# Substitutions in a nanobody against the Obg domain

The target was the Obg domain of the GTPase Obg from Picosynechococcus sp. The site lay mainly on β-strands, where hydrophobic side chains were flanked by charged ones, most of them acidic.

Target sequence: MQFIDHAEIEVIAGKGGDGIVAFRREKYVPAGGPAGGNGGWGGSVIFRAEENLQTLLDFRYARTFKAQDGERGGPNNCTGASGEDLIVDVPCGTVIYDRETDEEIGDLVFHGQIFCVAKGGKGGLGNKHFLSNKNRAPEYALPGLEGEIKQLRLELKLL

Starting binder, a 119-residue nanobody: EVQLVESGGGVVQPGGSLRLSCAASGFTLRYYTMYWYRQAAGIERELIASIDILGRTDYVDSVKGRFTISRDNSENTMYLQMNSLRAEDTGLYYCAAKTSRNGILREYWGQGTLVTVSS

A model of the two together, with the target as the first chain:
Amino acid sequence: MQFIDHAEIEVIAGKGGDGIVAFRREKYVPAGGPAGGNGGWGGSVIFRAEENLQTLLDFRYARTFKAQDGERGGPNNCTGASGEDLIVDVPCGTVIYDRETDEEIGDLVFHGQIFCVAKGGKGGLGNKHFLSNKNRAPEYALPGLEGEIKQLRLELKLL
Amino acid sequence: EVQLVESGGGVVQPGGSLRLSCAASGFTLRYYTMYWYRQAAGIERELIASIDILGRTDYVDSVKGRFTISRDNSENTMYLQMNSLRAEDTGLYYCAAKTSRNGILREYWGQGTLVTVSS
């Protein structure tokens, strides 16, 4: 049986959700104050050591791993839901290298050990955060921040 | 089988405090993002707090500074500390756990615990 002990993959953490522009709707009031909520965090990509995995073979066929983006903010100061983290099982003894820097960034030894390989992006600010004396009705919001994107090399060290 | 069970709800006066618990059985919380939702009568269920696998927290503005979400993976339990409670905090509080593992989405919900804030 062929043993696969190296793999090259891409991990893509989720983008933070955008903040939105919204205003409170009040009966008989033409313009309510700003009420746009923030976006949620993007999900992170997390590796988990699994003792029942003995090879990196699965990574020859699945090479891109993307966590969920955070949701947009909502009206009435509603913060968007954070994106779900993505857990990827790897064999115990997997060492993680960043292909762009050639640095070892993680070493997964024990069953159940986790390591975050790409952090999700922070959610954006809704328009309520831009209320000021000079601008009582801000009509802009900030987008969510991008999550980390990394090109990884995985190496399996058998103990 | 797999369950999330909330506890700690009750009746409290305005300005009081409660601590809600969400205990998991049949799976480990370690690998899940955990959420608290609340539902007041006649209103859609709203997300109020979350804590991810890395311990990062987020809150809706109406509870920020008053509520604190936390998790204890060794006890397989998540908590919501609610301080400075107000009448508008009255409602049914649900916990939820969500994850994506090897591309498989999993989502579990509790049954809810009632919090009443009244004089």

Residues are numbered sequentially along each chain, not by an antibody scheme. Nothing here was measured; all structures and effects on binding were predicted.

## N102G

The binder was altered by N102G in CDR3, and its predicted grip on the target was greatly loosened. Asn102 had made a backbone hydrogen bond with target Ile87, rested against target Asp89, and hydrogen-bonded to that aspartate's backbone and side chain. The glycine design could not be placed reliably, but losing the amide and adding flexibility were plausible causes. Asn102 was kept.

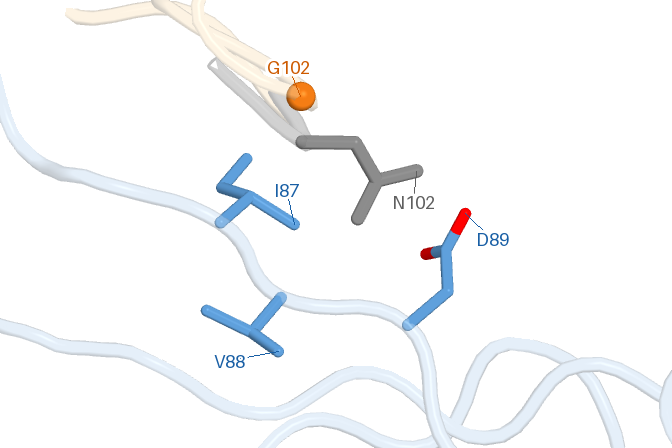
N102G, with the old residue in gray, the new one in orange, and target Ile87, Val88 and Asp89 in blue. Here and below, any dashes link polar atoms that lie close in one sampled model; the text counts only contacts that most of the models share.

## R56K

Under R56K in CDR2, predicted affinity held about steady. Arg56 had hydrogen-bonded to target Ser44, whereas lysine only grazed target Trp41. Elsewhere, binder Tyr35 gained a hydrogen bond to target Glu84 and binder Ile53 met target Ile114, perhaps compensating. The substitution was not carried forward.

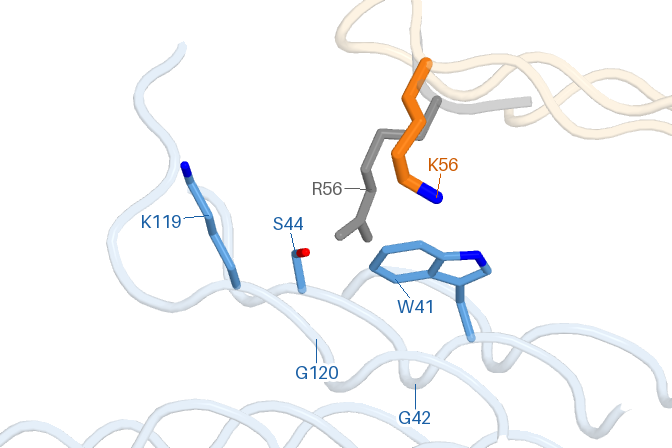
R56K with target Trp41, Gly42, Ser44, Lys119 and Gly120.

## R30G

R30G in CDR1 rendered the binder more potent in modelled binding than the starting design. Arg30 had only brushed target Ile114, and glycine made no lasting contact, so the contacts did not explain the gain. This became the best design so far.

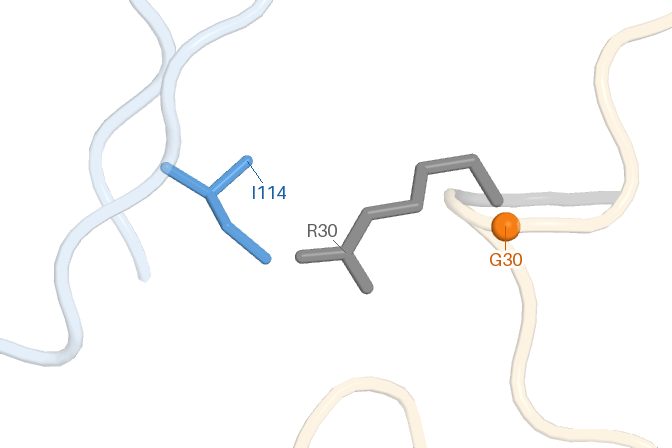
R30G with target Ile114.

## L105K

After L105K in CDR3, the binder showed a predicted gain in affinity over the best design so far. Leu105 had lain against target Glu84, and lysine formed a salt bridge with it. Binder Arg101 also gained packing against target Arg48. A positive charge probably suited the carboxylate better than a hydrocarbon did, at least in this background. Lys105 was carried forward.

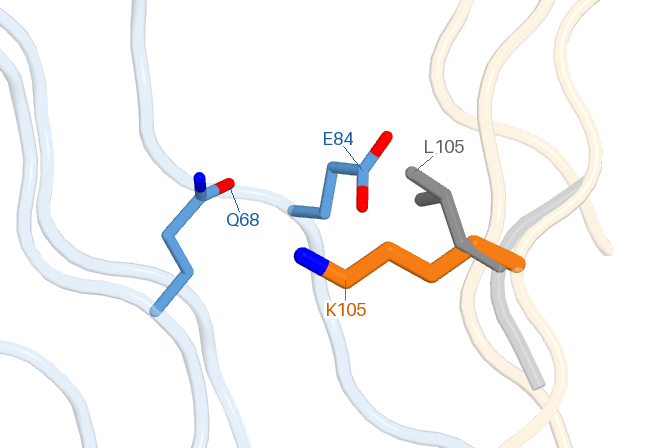
L105K with target Gln68 and Glu84.

## Y31W

The binder was altered by Y31W in CDR1, which sharply loosened its computed grip. Tyr31 had packed against target Arg48 and Ile114 and hydrogen-bonded to the backbone of target Gly112. No dependable binding arrangement emerged for tryptophan, whose larger ring lacks the hydroxyl and may not have fitted. Tyr31 stayed.

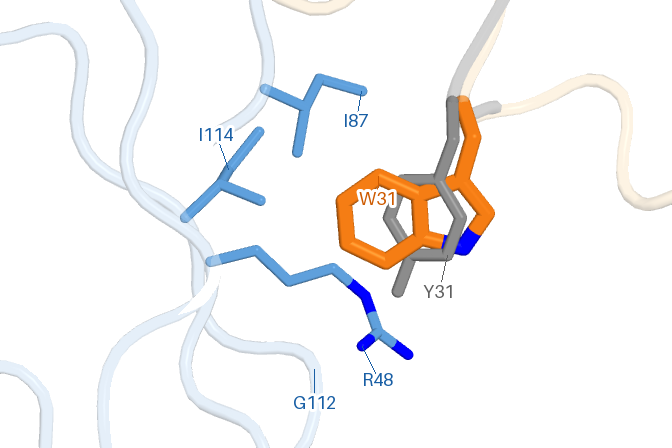
Y31W with target Arg48, Ile87, Gly112 and Ile114.

## S100D

Under S100D in CDR3, predicted affinity went up. Aspartate preserved the serine's backbone hydrogen bond with target Ile87 and added packing against target Leu86. It also brought a negative charge near target Glu84, a cost that the packing may have outweighed or binder Lys105 may have softened. Asp100 joined the best design so far.

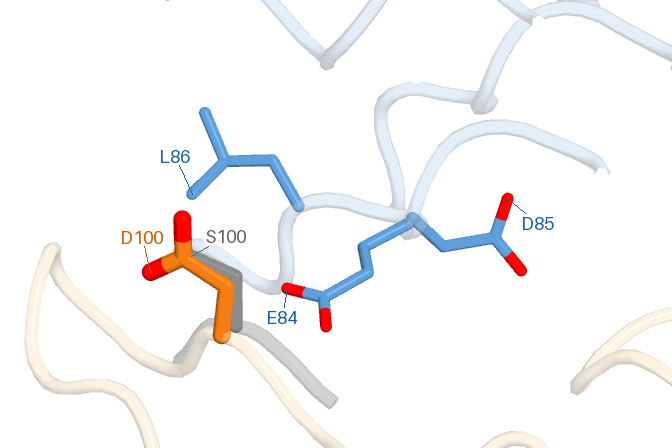
S100D with target Glu84, Asp85 and Leu86.

## N102L

N102L rendered the binder far less potent in predicted binding. Leucine kept the backbone bond with target Ile87 and settled against target Phe65 and Val88, but gave up the asparagine's contacts with target Asp89. Binder Asp100 also lost its packing with target Leu86, and binder Arg101 its salt bridge to target Glu50. Hydrophobic contact apparently could not replace the polar network, and leucine was dropped.

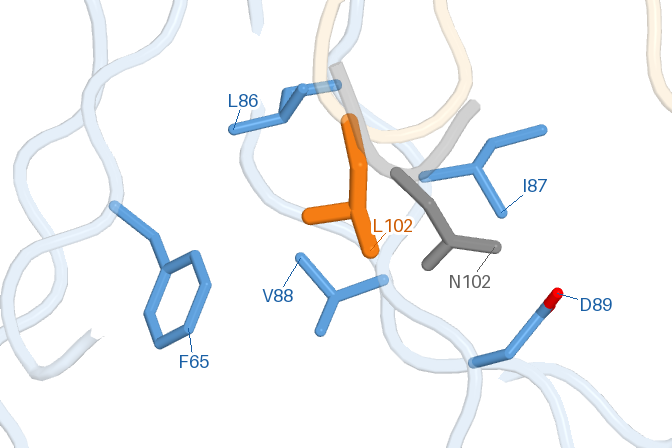
N102L with target Phe65 and Leu86 through Asp89.

## Y59N

After Y59N in CDR2, computed affinity was roughly level with that of the best design so far. Tyr59 had made only glancing contact with target Thr79, and asparagine made none consistently, suggesting that the position contributed little. Tyr59 was retained.

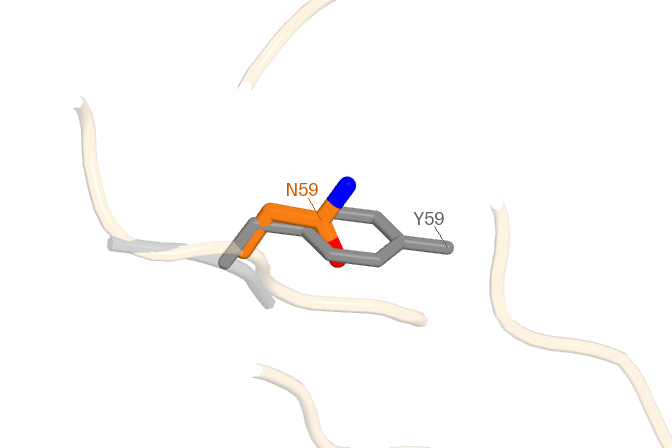
Y59N, with no target residue near enough to be drawn.

## N102S

The binder was altered by N102S, and its modelled grip became much looser. The backbone bond with target Ile87 survived, but the contacts with target Asp89 disappeared, as did the bridge from binder Arg101 to target Glu50. Although polar, serine was probably too short to reproduce the amide's hydrogen bonds. It was not adopted.

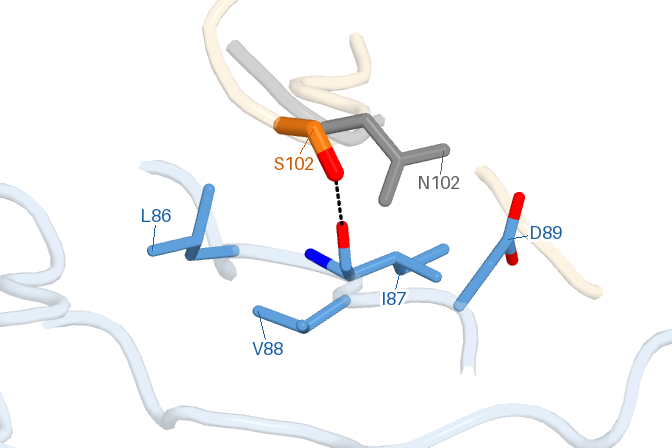
N102S with target Leu86, Ile87, Val88 and Asp89.

## N102Y

Under N102Y, predicted affinity went down steeply. Tyrosine held the backbone bond with target Ile87 but exchanged the contacts with target Asp89 for packing against target Ala62, Phe65 and Leu86. The salt bridges from binder Arg101 to target Glu50 and from binder Lys105 to target Glu84 were also lost, suggesting that the bulky ring disturbed the loop. The design was set aside.

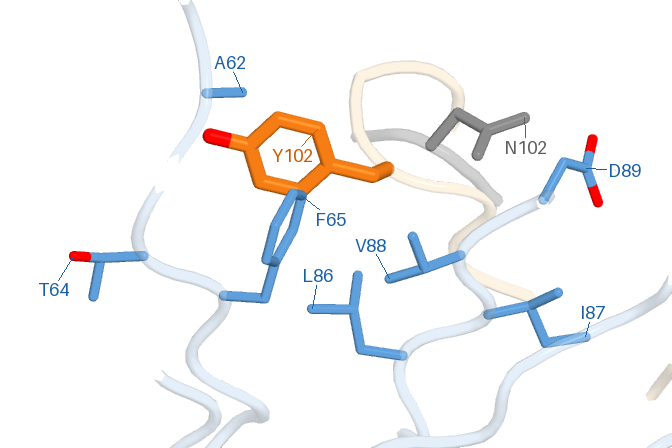
N102Y with target Ala62, Thr64, Phe65 and Leu86 through Asp89.

## I53R

I53R in CDR2 rendered the binder far less potent in computed binding. Ile53 had nestled against target Ile46, Asp85 and Ile87. The arginine design gave no trustworthy placement, so its contacts were unknown. A long, charged side chain probably suited the target's isoleucines poorly, despite the nearby aspartate. Ile53 was kept.

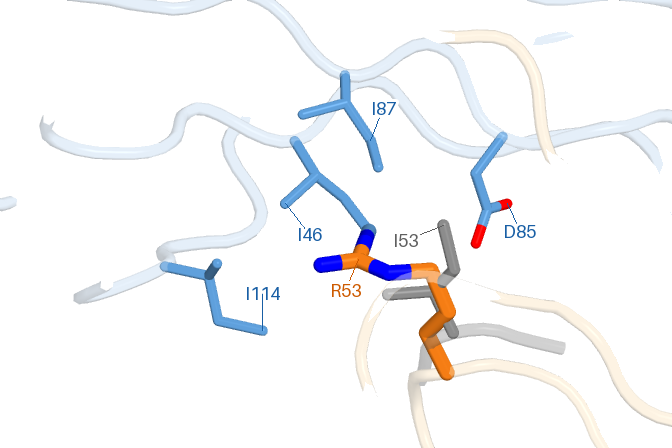
I53R with target Ile46, Asp85, Ile87 and Ile114.

## N102R

After N102R, the binder showed a large predicted loss in affinity relative to the best design so far. Asparagine had bonded to target Ile87 and Asp89, whereas the arginine design's position on the target was uncertain. A charge opposite to that of target Asp89 seemed insufficient without the compact amide's geometry. Asn102 remained.

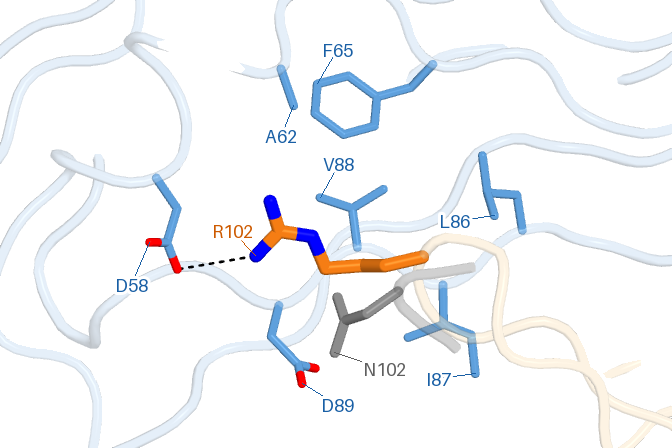
N102R with target Asp58, Ala62, Phe65 and Leu86 through Asp89.

## D52A

The binder was altered by D52A in CDR2, and its predicted grip was greatly tightened. Asp52 had held its negative charge close to target Asp85, which the small, neutral alanine only skimmed. Relief of that repulsion was the likely cause, and the gain came even though binder Arg56 lost its hydrogen bond to target Ser44. This became the best design so far.

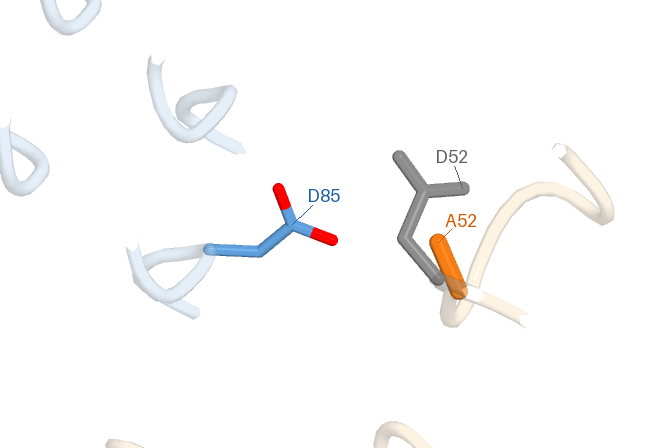
D52A with target Asp85.

## N102Y in the Ala52 background

Under N102Y, now alongside binder Ala52, modelled affinity went down, though less steeply than before. Tyrosine again kept the backbone bond with target Ile87 and leaned on target Ala62, Phe65 and Leu86. Losing the contacts with target Asp89 and the bridge from binder Arg101 to target Glu50 probably outweighed that packing. The substitution was discarded.

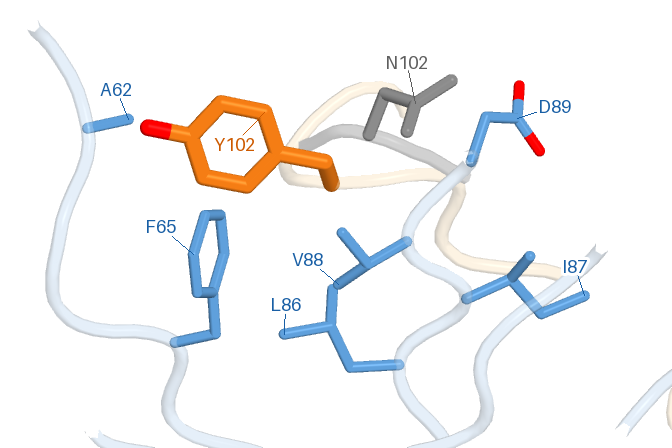
N102Y with target Ala62, Phe65 and Leu86 through Asp89.

## K105L

K105L, restoring the original residue, rendered the binder neither clearly more nor less potent in predicted binding. The salt bridge to target Glu84 vanished, and leucine found no stable contact. However, binder Tyr35 gained a hydrogen bond to that glutamate, and binder Asp100 no longer sat close to its charge. These shifts may have offset the loss, implying that the lysine's value depended on its surroundings. Lys105 was retained.

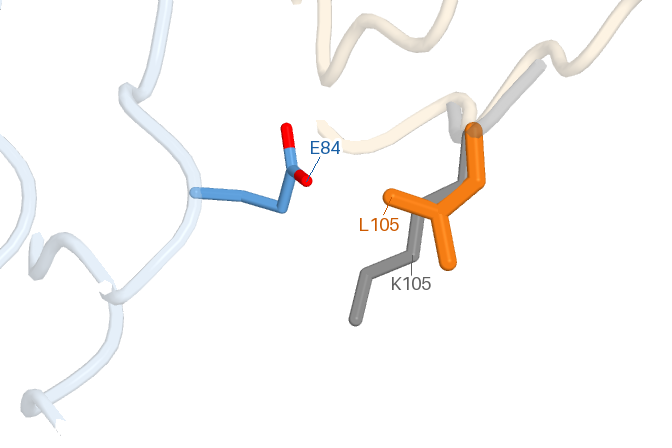
K105L with target Glu84.

## R30G, D52A, S100D and L105K together

The best design overall carried these four substitutions. It was predicted to bind far better than the starting nanobody, and its interface was modelled with confidence.

Final sequence: EVQLVESGGGVVQPGGSLRLSCAASGFTLGYYTMYWYRQAAGIERELIASIAILGRTDYVDSVKGRFTISRDNSENTMYLQMNSLRAEDTGLYYCAAKTDRNGIKREYWGQGTLVTVSS

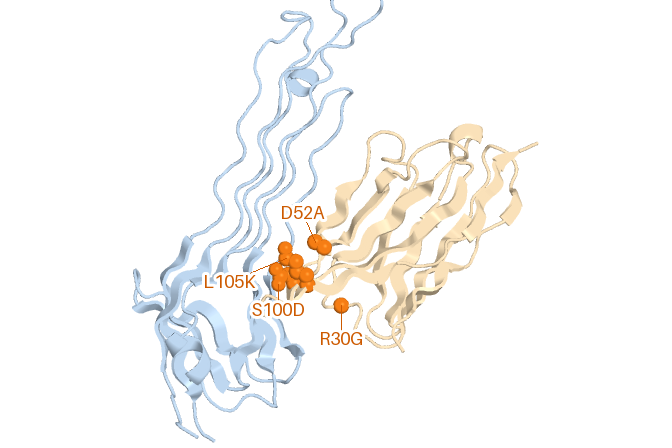
The final complex, with the target in pale blue, the binder in pale orange and the side chains that differ from the start as orange spheres.

The predictions favored a CDR3 that paired with the target strand, bonding to target Ile87 through the backbone at binder positions 100 and 102. Asparagine at 102 outperformed every replacement tried, probably because its amide engaged target Asp89. Beside it, binder Arg101 bridged to target Glu50 and Asp89, and aspartate was preferred to serine at 100.

Outside CDR3, the favored binder set hydrophobic Ile53 and Leu54 against the patch of target Ile46, Ile87 and Cys116, with binder Tyr31 bonding to the backbone of target Gly112. Binder Arg56 lay against target Trp41, and framework Asp61 paired with target Lys128. Binder Leu54, Asp61 and Arg101 were never varied, so their roles rested on modelled contacts alone. Glycine was preferred to arginine at binder position 30, lysine at 105 helped in only one background, and positions 56 and 59 tolerated the substitutions tried.

Above all, the predictions favored small, neutral alanine at binder position 52, facing target Asp85. They argued against an acid there, arginine at 53, tryptophan at 31, and trading the hydrogen bonds of Asn102 for hydrophobic packing.